Student: The target is a GAF domain-containing protein from Actinomycetes, possibly just one domain of it: MTRPELSVARAFADLADALVDDFDLIDFLHLVAVRSQQSLGVDAVGILLADNHGGLNVVAASSEAARLLELFQLQAAEGPCLECYLSGTTVSSPDLAAEARWPRFVTHALKAGYRGVHAVPMRLHDTTIGGIDCAR

The starting binder is a nanobody, numbered sequentially rather than by an antibody scheme: QVQLVETGGGLVQPGGSLKLSCAASGSTSSINAMGWYRQAPGKQRELVATMRSDGSIRSEDSVKGRFTISRDNAKNTVYLQMNSLKPEDTAVYYCNAIVLGRGVSTYWGQGTQVTVSS

The two are predicted to dock like this:
Amino acid sequence: MTRPELSVARAFADLADALVDDFDLIDFLHLVAVRSQQSLGVDAVGILLADNHGGLNVVAASSEAARLLELFQLQAAEGPCLECYLSGTTVSSPDLAAEARWPRFVTHALKAGYRGVHAVPMRLHDTTIGGIDCAR
Amino acid sequence: QVQLVETGGGLVQPGGSLKLSCAASGSTSSINAMGWYRQAPGKQRELVATMRSDGSIRSEDSVKGRFTISRDNAKNTVYLQMNSLKPEDTAVYYCNAIVLGRGVSTYWGQGTQVTVSS
Repeated sequence: MTRPELSVARAFADLADALVDDFDLIDFLHLVAVRSQQSLGVDAVGILLADNHGGLNVVAASSEAARLLELFQLQAAEGPCLECYLSGTTVSSPDLAAEARWPRFVTHALKAGYRGVHAVPMRLHDTTIGGIDCAR
Repeated sequence: QVQLVETGGGLVQPGGSLKLSCAASGSTSSINAMGWYRQAPGKQRELVATMRSDGSIRSEDSVKGRFTISRDNAKNTVYLQMNSLKPEDTAVYYCNAIVLGRGVSTYWGQGTQVTVSS
């Protein structure tokens, strides 16, 4: 069974594998992150996609500050979007000052001025292919 | 480059106990965390417990006090001791490893079935 969502998910997975090598794809995903940030009224949006080997990559961010937040999450190997990806479910932390799940991530995010974060899985059918982080 | 093999699942009555094992092989020196997720039929996969290489542990509230994660560094094996099992603990339990290298990579085992039923 083939659906348009399956084709889109495969395209995003292939983009994650190619992101380092194609500046036009990076520009497109950056625009998506910026427009999502504006539409949702949040301070930062980051988009993470899994490559074909299970590696998670920051493929787009609404700003350099947003990108640095996502890279720190990956460097620390903990955080809302990583957990969202591993579980395939929305992960919310509306008050980071009270958040105990990710102490390394939370310390950095609070210093960067963020107070809350929500991560939503990017799914194709039953497969989670990545996640979208929204921070305010 | 990390392979994970779970064992120890099975059928148990409510109130019973099981101990799951997950043996890691391959390029294990870069493993940052290992742990357990579970997925019940028709439900999303959920975190059960994880242990980072520095020994810090995180467990979900629904299993705290009943499930204990531990490890044997000599065998590159992580365990999940499950006590006071309830029917809602019925799920496939998956071992997960997080590897830090150039970036973050995640690895999963094949899963082991745990069934809690009268």

How does it sit?

Tutor: All structures and outcomes here come from computation, not experiment. In CDR2, the binder's Arg52, Asp54 and Arg58 form salt bridges with the target's Glu78, Arg104 and Glu83, respectively. In CDR3, Val104 and Thr106 make backbone hydrogen bonds to a target strand at Leu56 and Gly54. Thr106 also joins framework residues Tyr37 and Trp108 around the target's helical Leu86.

Student: In terms of binding, is the binder variant Arg52→Pro/Ile98→Gly an improvement or a regression?

Tutor: A large predicted regression. Arg52 pairs with the target's Glu78 and hydrogen-bonds to its Ala76 backbone, while Ile98 in CDR3 grazes its Ala77, Leu82 and Leu86. The variant has no reliable pose. Proline cannot replace those polar bonds and glycine has no side chain, so either swap could be responsible.

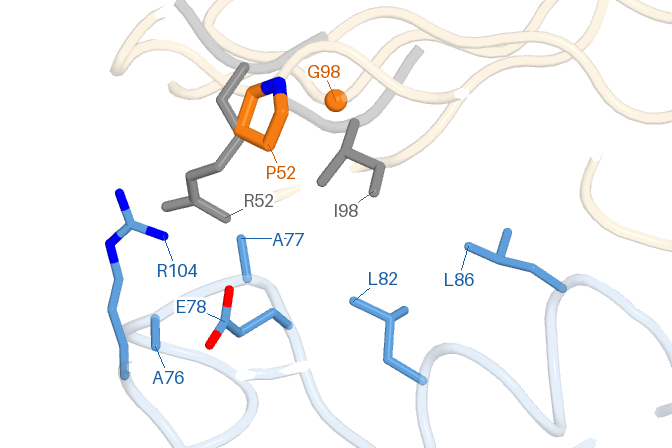
Arg52→Pro/Ile98→Gly is overlaid on the earlier pose near target Ala76, Glu78 and Leu86, with old side chains gray, new ones orange and target residues blue. Throughout, dashed lines are the polar contacts of just the one model drawn; some don't hold up in repeat predictions, and the text doesn't count them.

Student: Is Asn32→Arg/Asn96→Gln worse at binding than the best design so far?

Tutor: Yes, it is predicted to be far worse. Asn32 in CDR1 only brushes the target's Ala77, and Asn96 in CDR3 its Leu86. Both replacements are longer, and the variant cannot be placed with confidence. Such faint original contacts don't explain the drop.

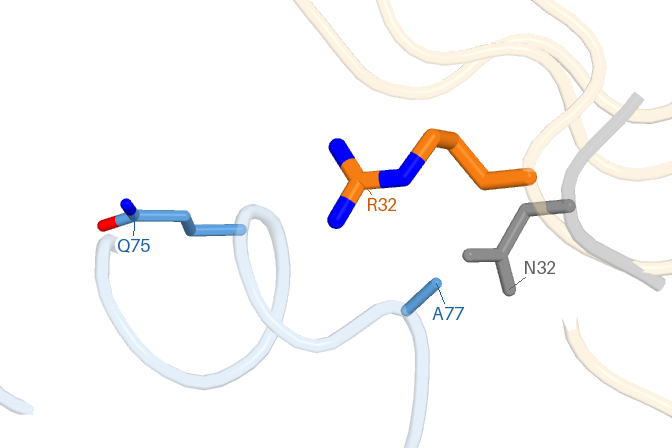
Asn32→Arg is shown with target Gln75 and Ala77.

Student: Does the nanobody bind better with Arg58→Lys/Leu100→Ser?

Tutor: No, the modelled binding is much worse. Arg58 pairs with the target's Glu83 and lies against its Arg101, while Leu100 in CDR3 rests on its Ala77. No dependable pose emerges. Lysine keeps the charge but lacks arginine's flat end, and serine is short, so lost packing at either site may matter.

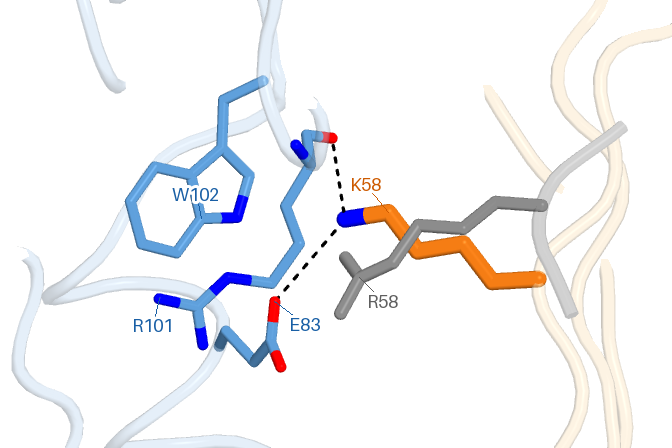
Arg58→Lys is shown with target Glu83, Arg101 and Trp102.

Student: Is Arg58→Glu/Ser105→Gly a gain or a loss?

Tutor: A large predicted loss, with the binding position left uncertain. Glutamate might suit the target's Arg101, but it could repel the target's Glu83, Arg58's partner. Ser105 in CDR3 lightly touches target Gly54 and Gly55, and glycine may loosen the loop there.

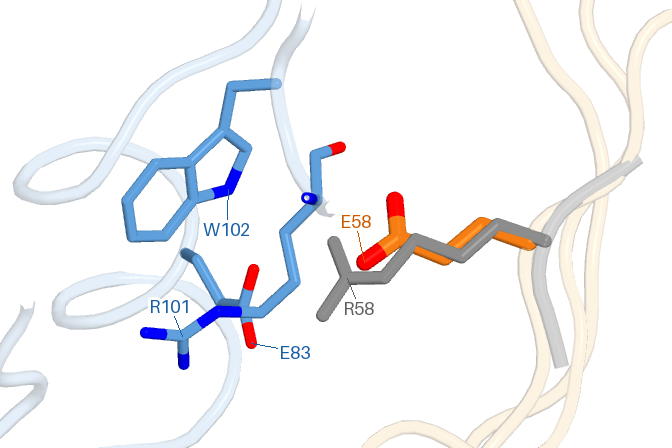
Arg58→Glu is overlaid on the earlier pose beside target Glu83, Arg101 and Trp102.

Student: Is Ile98→Val/Thr106→Ile worse than the best design so far?

Tutor: Yes, far worse in the prediction. Ile106 keeps the backbone bond to the target's Gly54 and packs against its Tyr85 as well as Leu86. The shorter Val98 loses a light touch on target Leu82, and the binder's Arg52 stops packing against target Arg104. These modest shifts don't account for so large a fall.

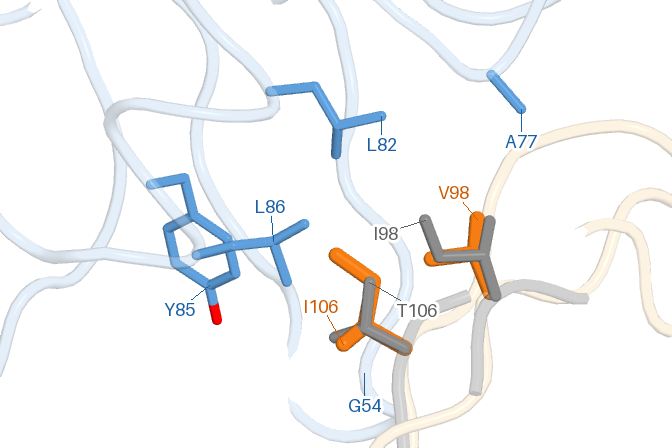
Ile98→Val/Thr106→Ile is shown with target Gly54, Leu82, Tyr85 and Leu86.

Student: Does Asp54→Asn/Val104→Gly improve binding?

Tutor: No, computed binding is much worse, and there is no trustworthy pose. Asparagine lacks the charge that Asp54 offers the target's Arg104. Glycine removes the binder's Val104 side chain from target Leu74, and its flexibility may weaken the backbone pairing with target Leu56.

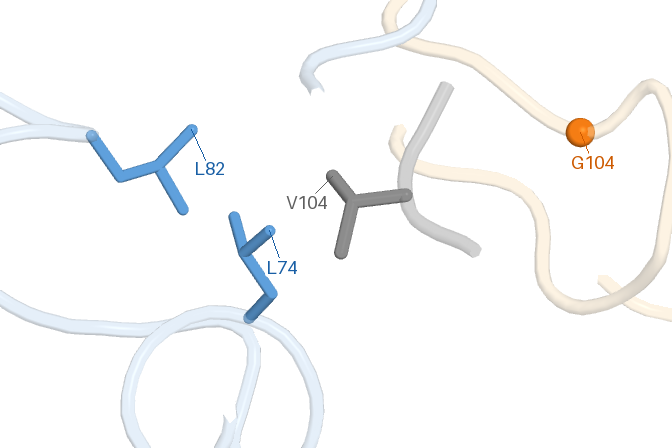
Val104→Gly is overlaid on the earlier pose near target Leu74 and Leu82.

Student: Is Arg52→Ser/Leu100→Ile a step forward or back?

Tutor: A long step back, as predicted, with no convincing placement. Serine is too short and uncharged to reproduce Arg52's salt bridge with the target's Glu78. Isoleucine keeps Leu100's hydrophobic character beside target Ala77 but branches earlier. The lost bridge is the likelier cause, though it isn't isolated.

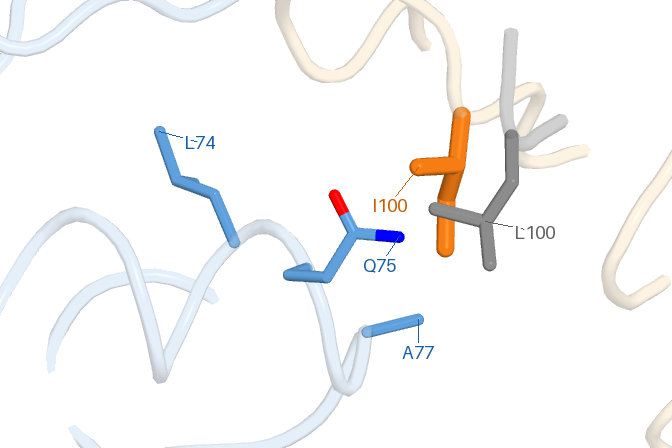
Leu100→Ile is shown with target Leu74, Gln75 and Ala77.

Student: Is Asp54→Gln/Arg58→Asn a poorer binder than the best design so far?

Tutor: Yes, it is expected to be far poorer, and its pose is unresolved. Both swaps remove a charge from CDR2, ruling out the salt bridges to the target's Arg104 and Glu83. Neutral amides can hydrogen-bond, but apparently these don't compensate.

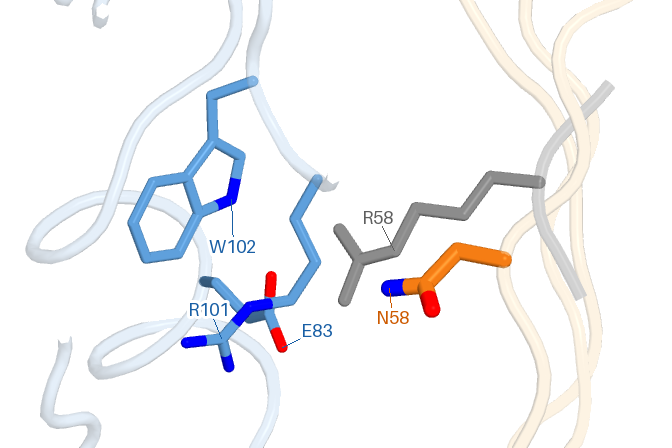
Arg58→Asn is shown with target Glu83, Arg101 and Trp102.

Student: Does it bind better with Leu100→Lys/Gly103→Thr?

Tutor: Yes, predicted binding is better, making this the best design so far. Like leucine, Lys100 rests on the target's Ala77, but it also packs against Gln75 and hydrogen-bonds to that residue's backbone. Gly103 in CDR3 has no lasting contact, whereas Thr103 lies against target Gly55 and Leu56 and bonds to the Leu56 backbone. Both combine packing with a polar group suited to exposed backbone, so either may help.

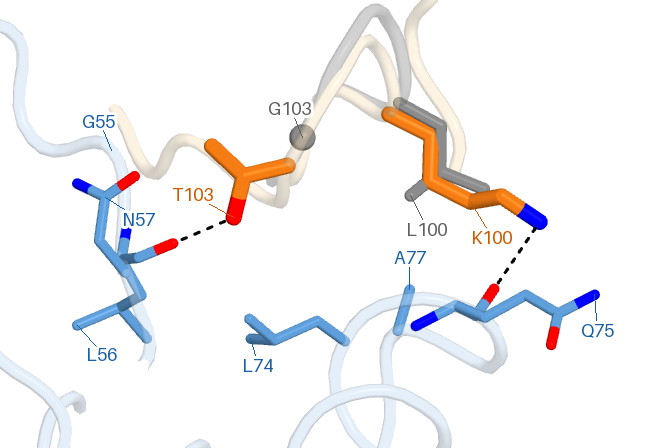
Leu100→Lys/Gly103→Thr is shown with target Gly55, Leu56, Gln75 and Ala77.

Student: Building on that, is Arg52→Leu/Ile98→Thr an improvement or a regression?

Tutor: A large computed regression. Leu52 makes no sustained contact, giving up the salt bridge to the target's Glu78 and packing on its Arg104. Thr98 grazes only target Leu86, losing Ala77 and Leu82. The pair puts a hydrophobic group at a charged site and a polar one beside leucines, both plausible mismatches.

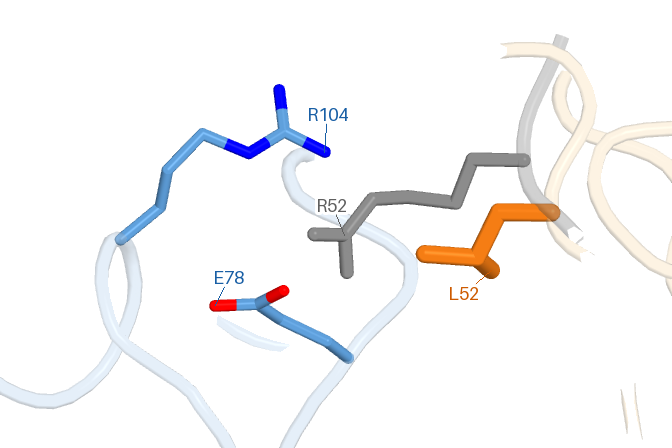
Arg52→Leu is shown with target Glu78 and Arg104.

Student: Is Lys100→Arg/Thr106→Met worse than the best design so far?

Tutor: Yes, predicted binding is far worse, with no credible pose. Arginine's broader tip may fit poorly where Lys100 meets the target's Gln75 and Ala77. Methionine may crowd target Leu86, where Thr106 packs. Both larger, more hydrophobic replacements for Thr106 fare badly, though each comes with another swap.

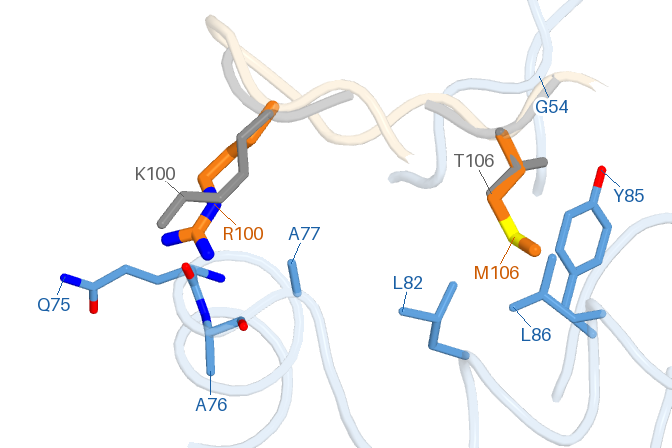
Lys100→Arg/Thr106→Met is overlaid on the earlier pose near target Gln75, Ala77 and Leu86.

Student: Does Asn32→Arg/Arg58→Tyr give better binding?

Tutor: Yes, the prediction improves, and this becomes the best design so far. Arg32 packs against the target's Ala77, which asparagine only brushes, despite the like charge of target Arg104 nearby. Tyr58 gives up the Glu83 salt bridge and lies against target Ala100 and Arg101, a good use of a flat ring. The binder's Tyr37 now hydrogen-bonds to Glu83. Its Arg52 gains a bond to the target's Arg101 backbone, while Lys100 loses its bond to Gln75.

So position 58 can do without a charge. Arg32's earlier poor showing may reflect Asn96→Gln or the different background.

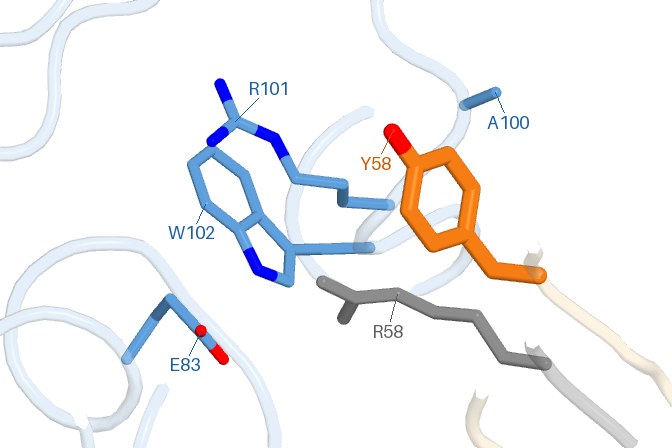
Arg58→Tyr is shown with target Glu83, Ala100 and Arg101.

Student: From there, is Tyr58→Gln/Thr103→Asn a gain or a loss?

Tutor: A large predicted loss. Gln58 hydrogen-bonds to the target's Glu83 and still meets its Arg101, but leaves Ala100, and the binder's Tyr37 loses hold of Glu83. Asn103 merely skims target Leu56 and Asn57, without threonine's packing or backbone bond. One new hydrogen bond seemingly cannot offset the poorer fit.

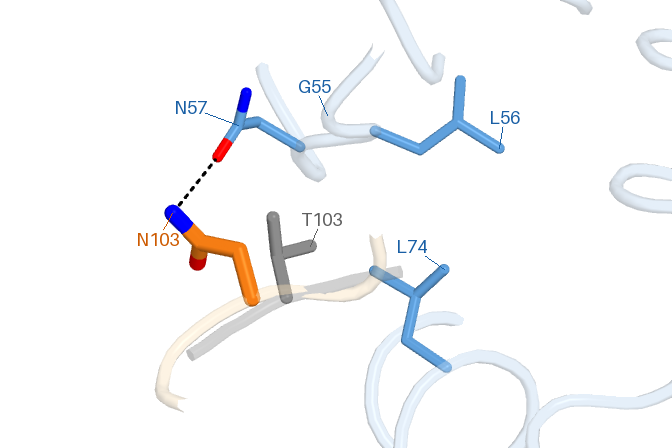
Thr103→Asn is shown with target Gly55, Leu56 and Asn57.

Student: Is Ala33→Arg/Ser105→Asn worse than the best design so far?

Tutor: No, it is predicted to be better, and it is carried forward. Ala33 in CDR1 has no steady contact, but arginine reaches the target's Glu83 and gives it a salt bridge again. Asn105 hydrogen-bonds to the backbone of target His53 and Gly54, which serine only grazes. Together these appear to outweigh the binder's lost contacts from Thr103 to target Leu56 and from Arg52 to the target's Arg101 backbone.

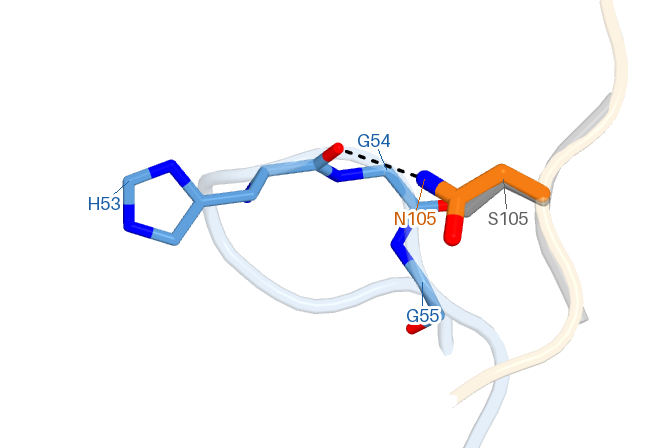
Ser105→Asn is shown with target His53, Gly54 and Gly55.

Student: Does it bind better with Arg52→Lys/Ile98→Leu?

Tutor: No, modelled binding is worse. Lys52 keeps the salt bridge to the target's Glu78 but loses arginine's packing on its Pro103. Leu98 touches target Leu86, whereas isoleucine here packs against Leu82 too. The binder's Thr103 regains target Leu56, but Asn105 loses its bond to target Gly54. Side-chain shape seems to matter even when charge and hydrophobicity are preserved.

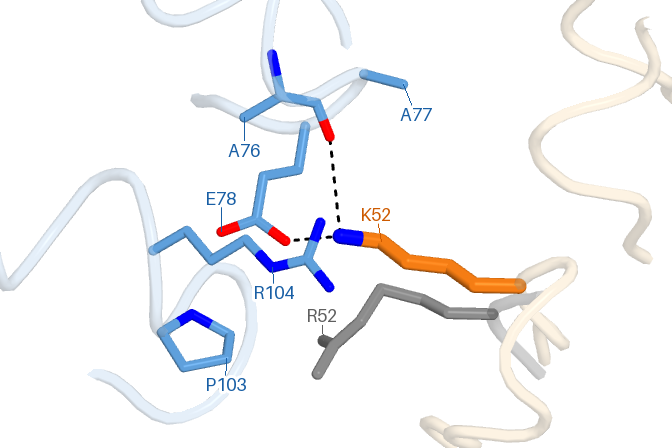
Arg52→Lys is shown with target Glu78, Pro103 and Arg104.

Student: Which design is best overall?

Tutor: The one carrying Asn32→Arg/Ala33→Arg/Arg58→Tyr/Leu100→Lys/Gly103→Thr/Ser105→Asn. It is predicted to bind far better than the start, with a confidently modelled interface: QVQLVETGGGLVQPGGSLKLSCAASGSTSSIRRMGWYRQAPGKQRELVATMRSDGSIYSEDSVKGRFTISRDNAKNTVYLQMNSLKPEDTAVYYCNAIVKGRTVNTYWGQGTQVTVSS

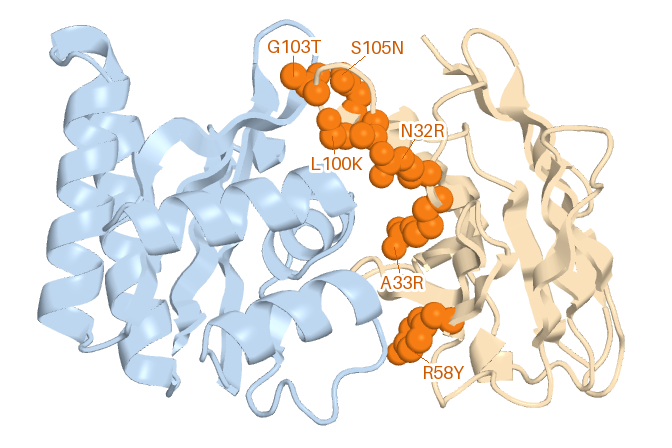
The whole final complex is shown with the target pale blue, the binder pale orange and side chains that differ from the start as orange spheres.

Student: What does this target want from a binder?

Tutor: The predictions favor arginines at binder positions 52 and 33 for the target's Glu78 and Glu83, with Tyr37 also bonding to Glu83 and a flat Tyr58 against target Ala100 and Arg101. They favor the binder's Ile98, Val104, Thr106 and Trp108 covering the target's Leu74, Leu82 and Leu86. Long side chains, Arg32 and Lys100, suit target Gln75 and Ala77. Along target His53 to Leu56, the favored arrangement is compact packing from Thr103, backbone pairing from Val104 and hydrogen bonds from Asn105.

They disfavor replacing the binder's Arg52 or Ile98, even conservatively, as well as neutralizing Asp54, enlarging Thr106, or putting lysine, glutamate or an amide at 58. Since every swap comes paired with another, these preferences for single positions remain inferences.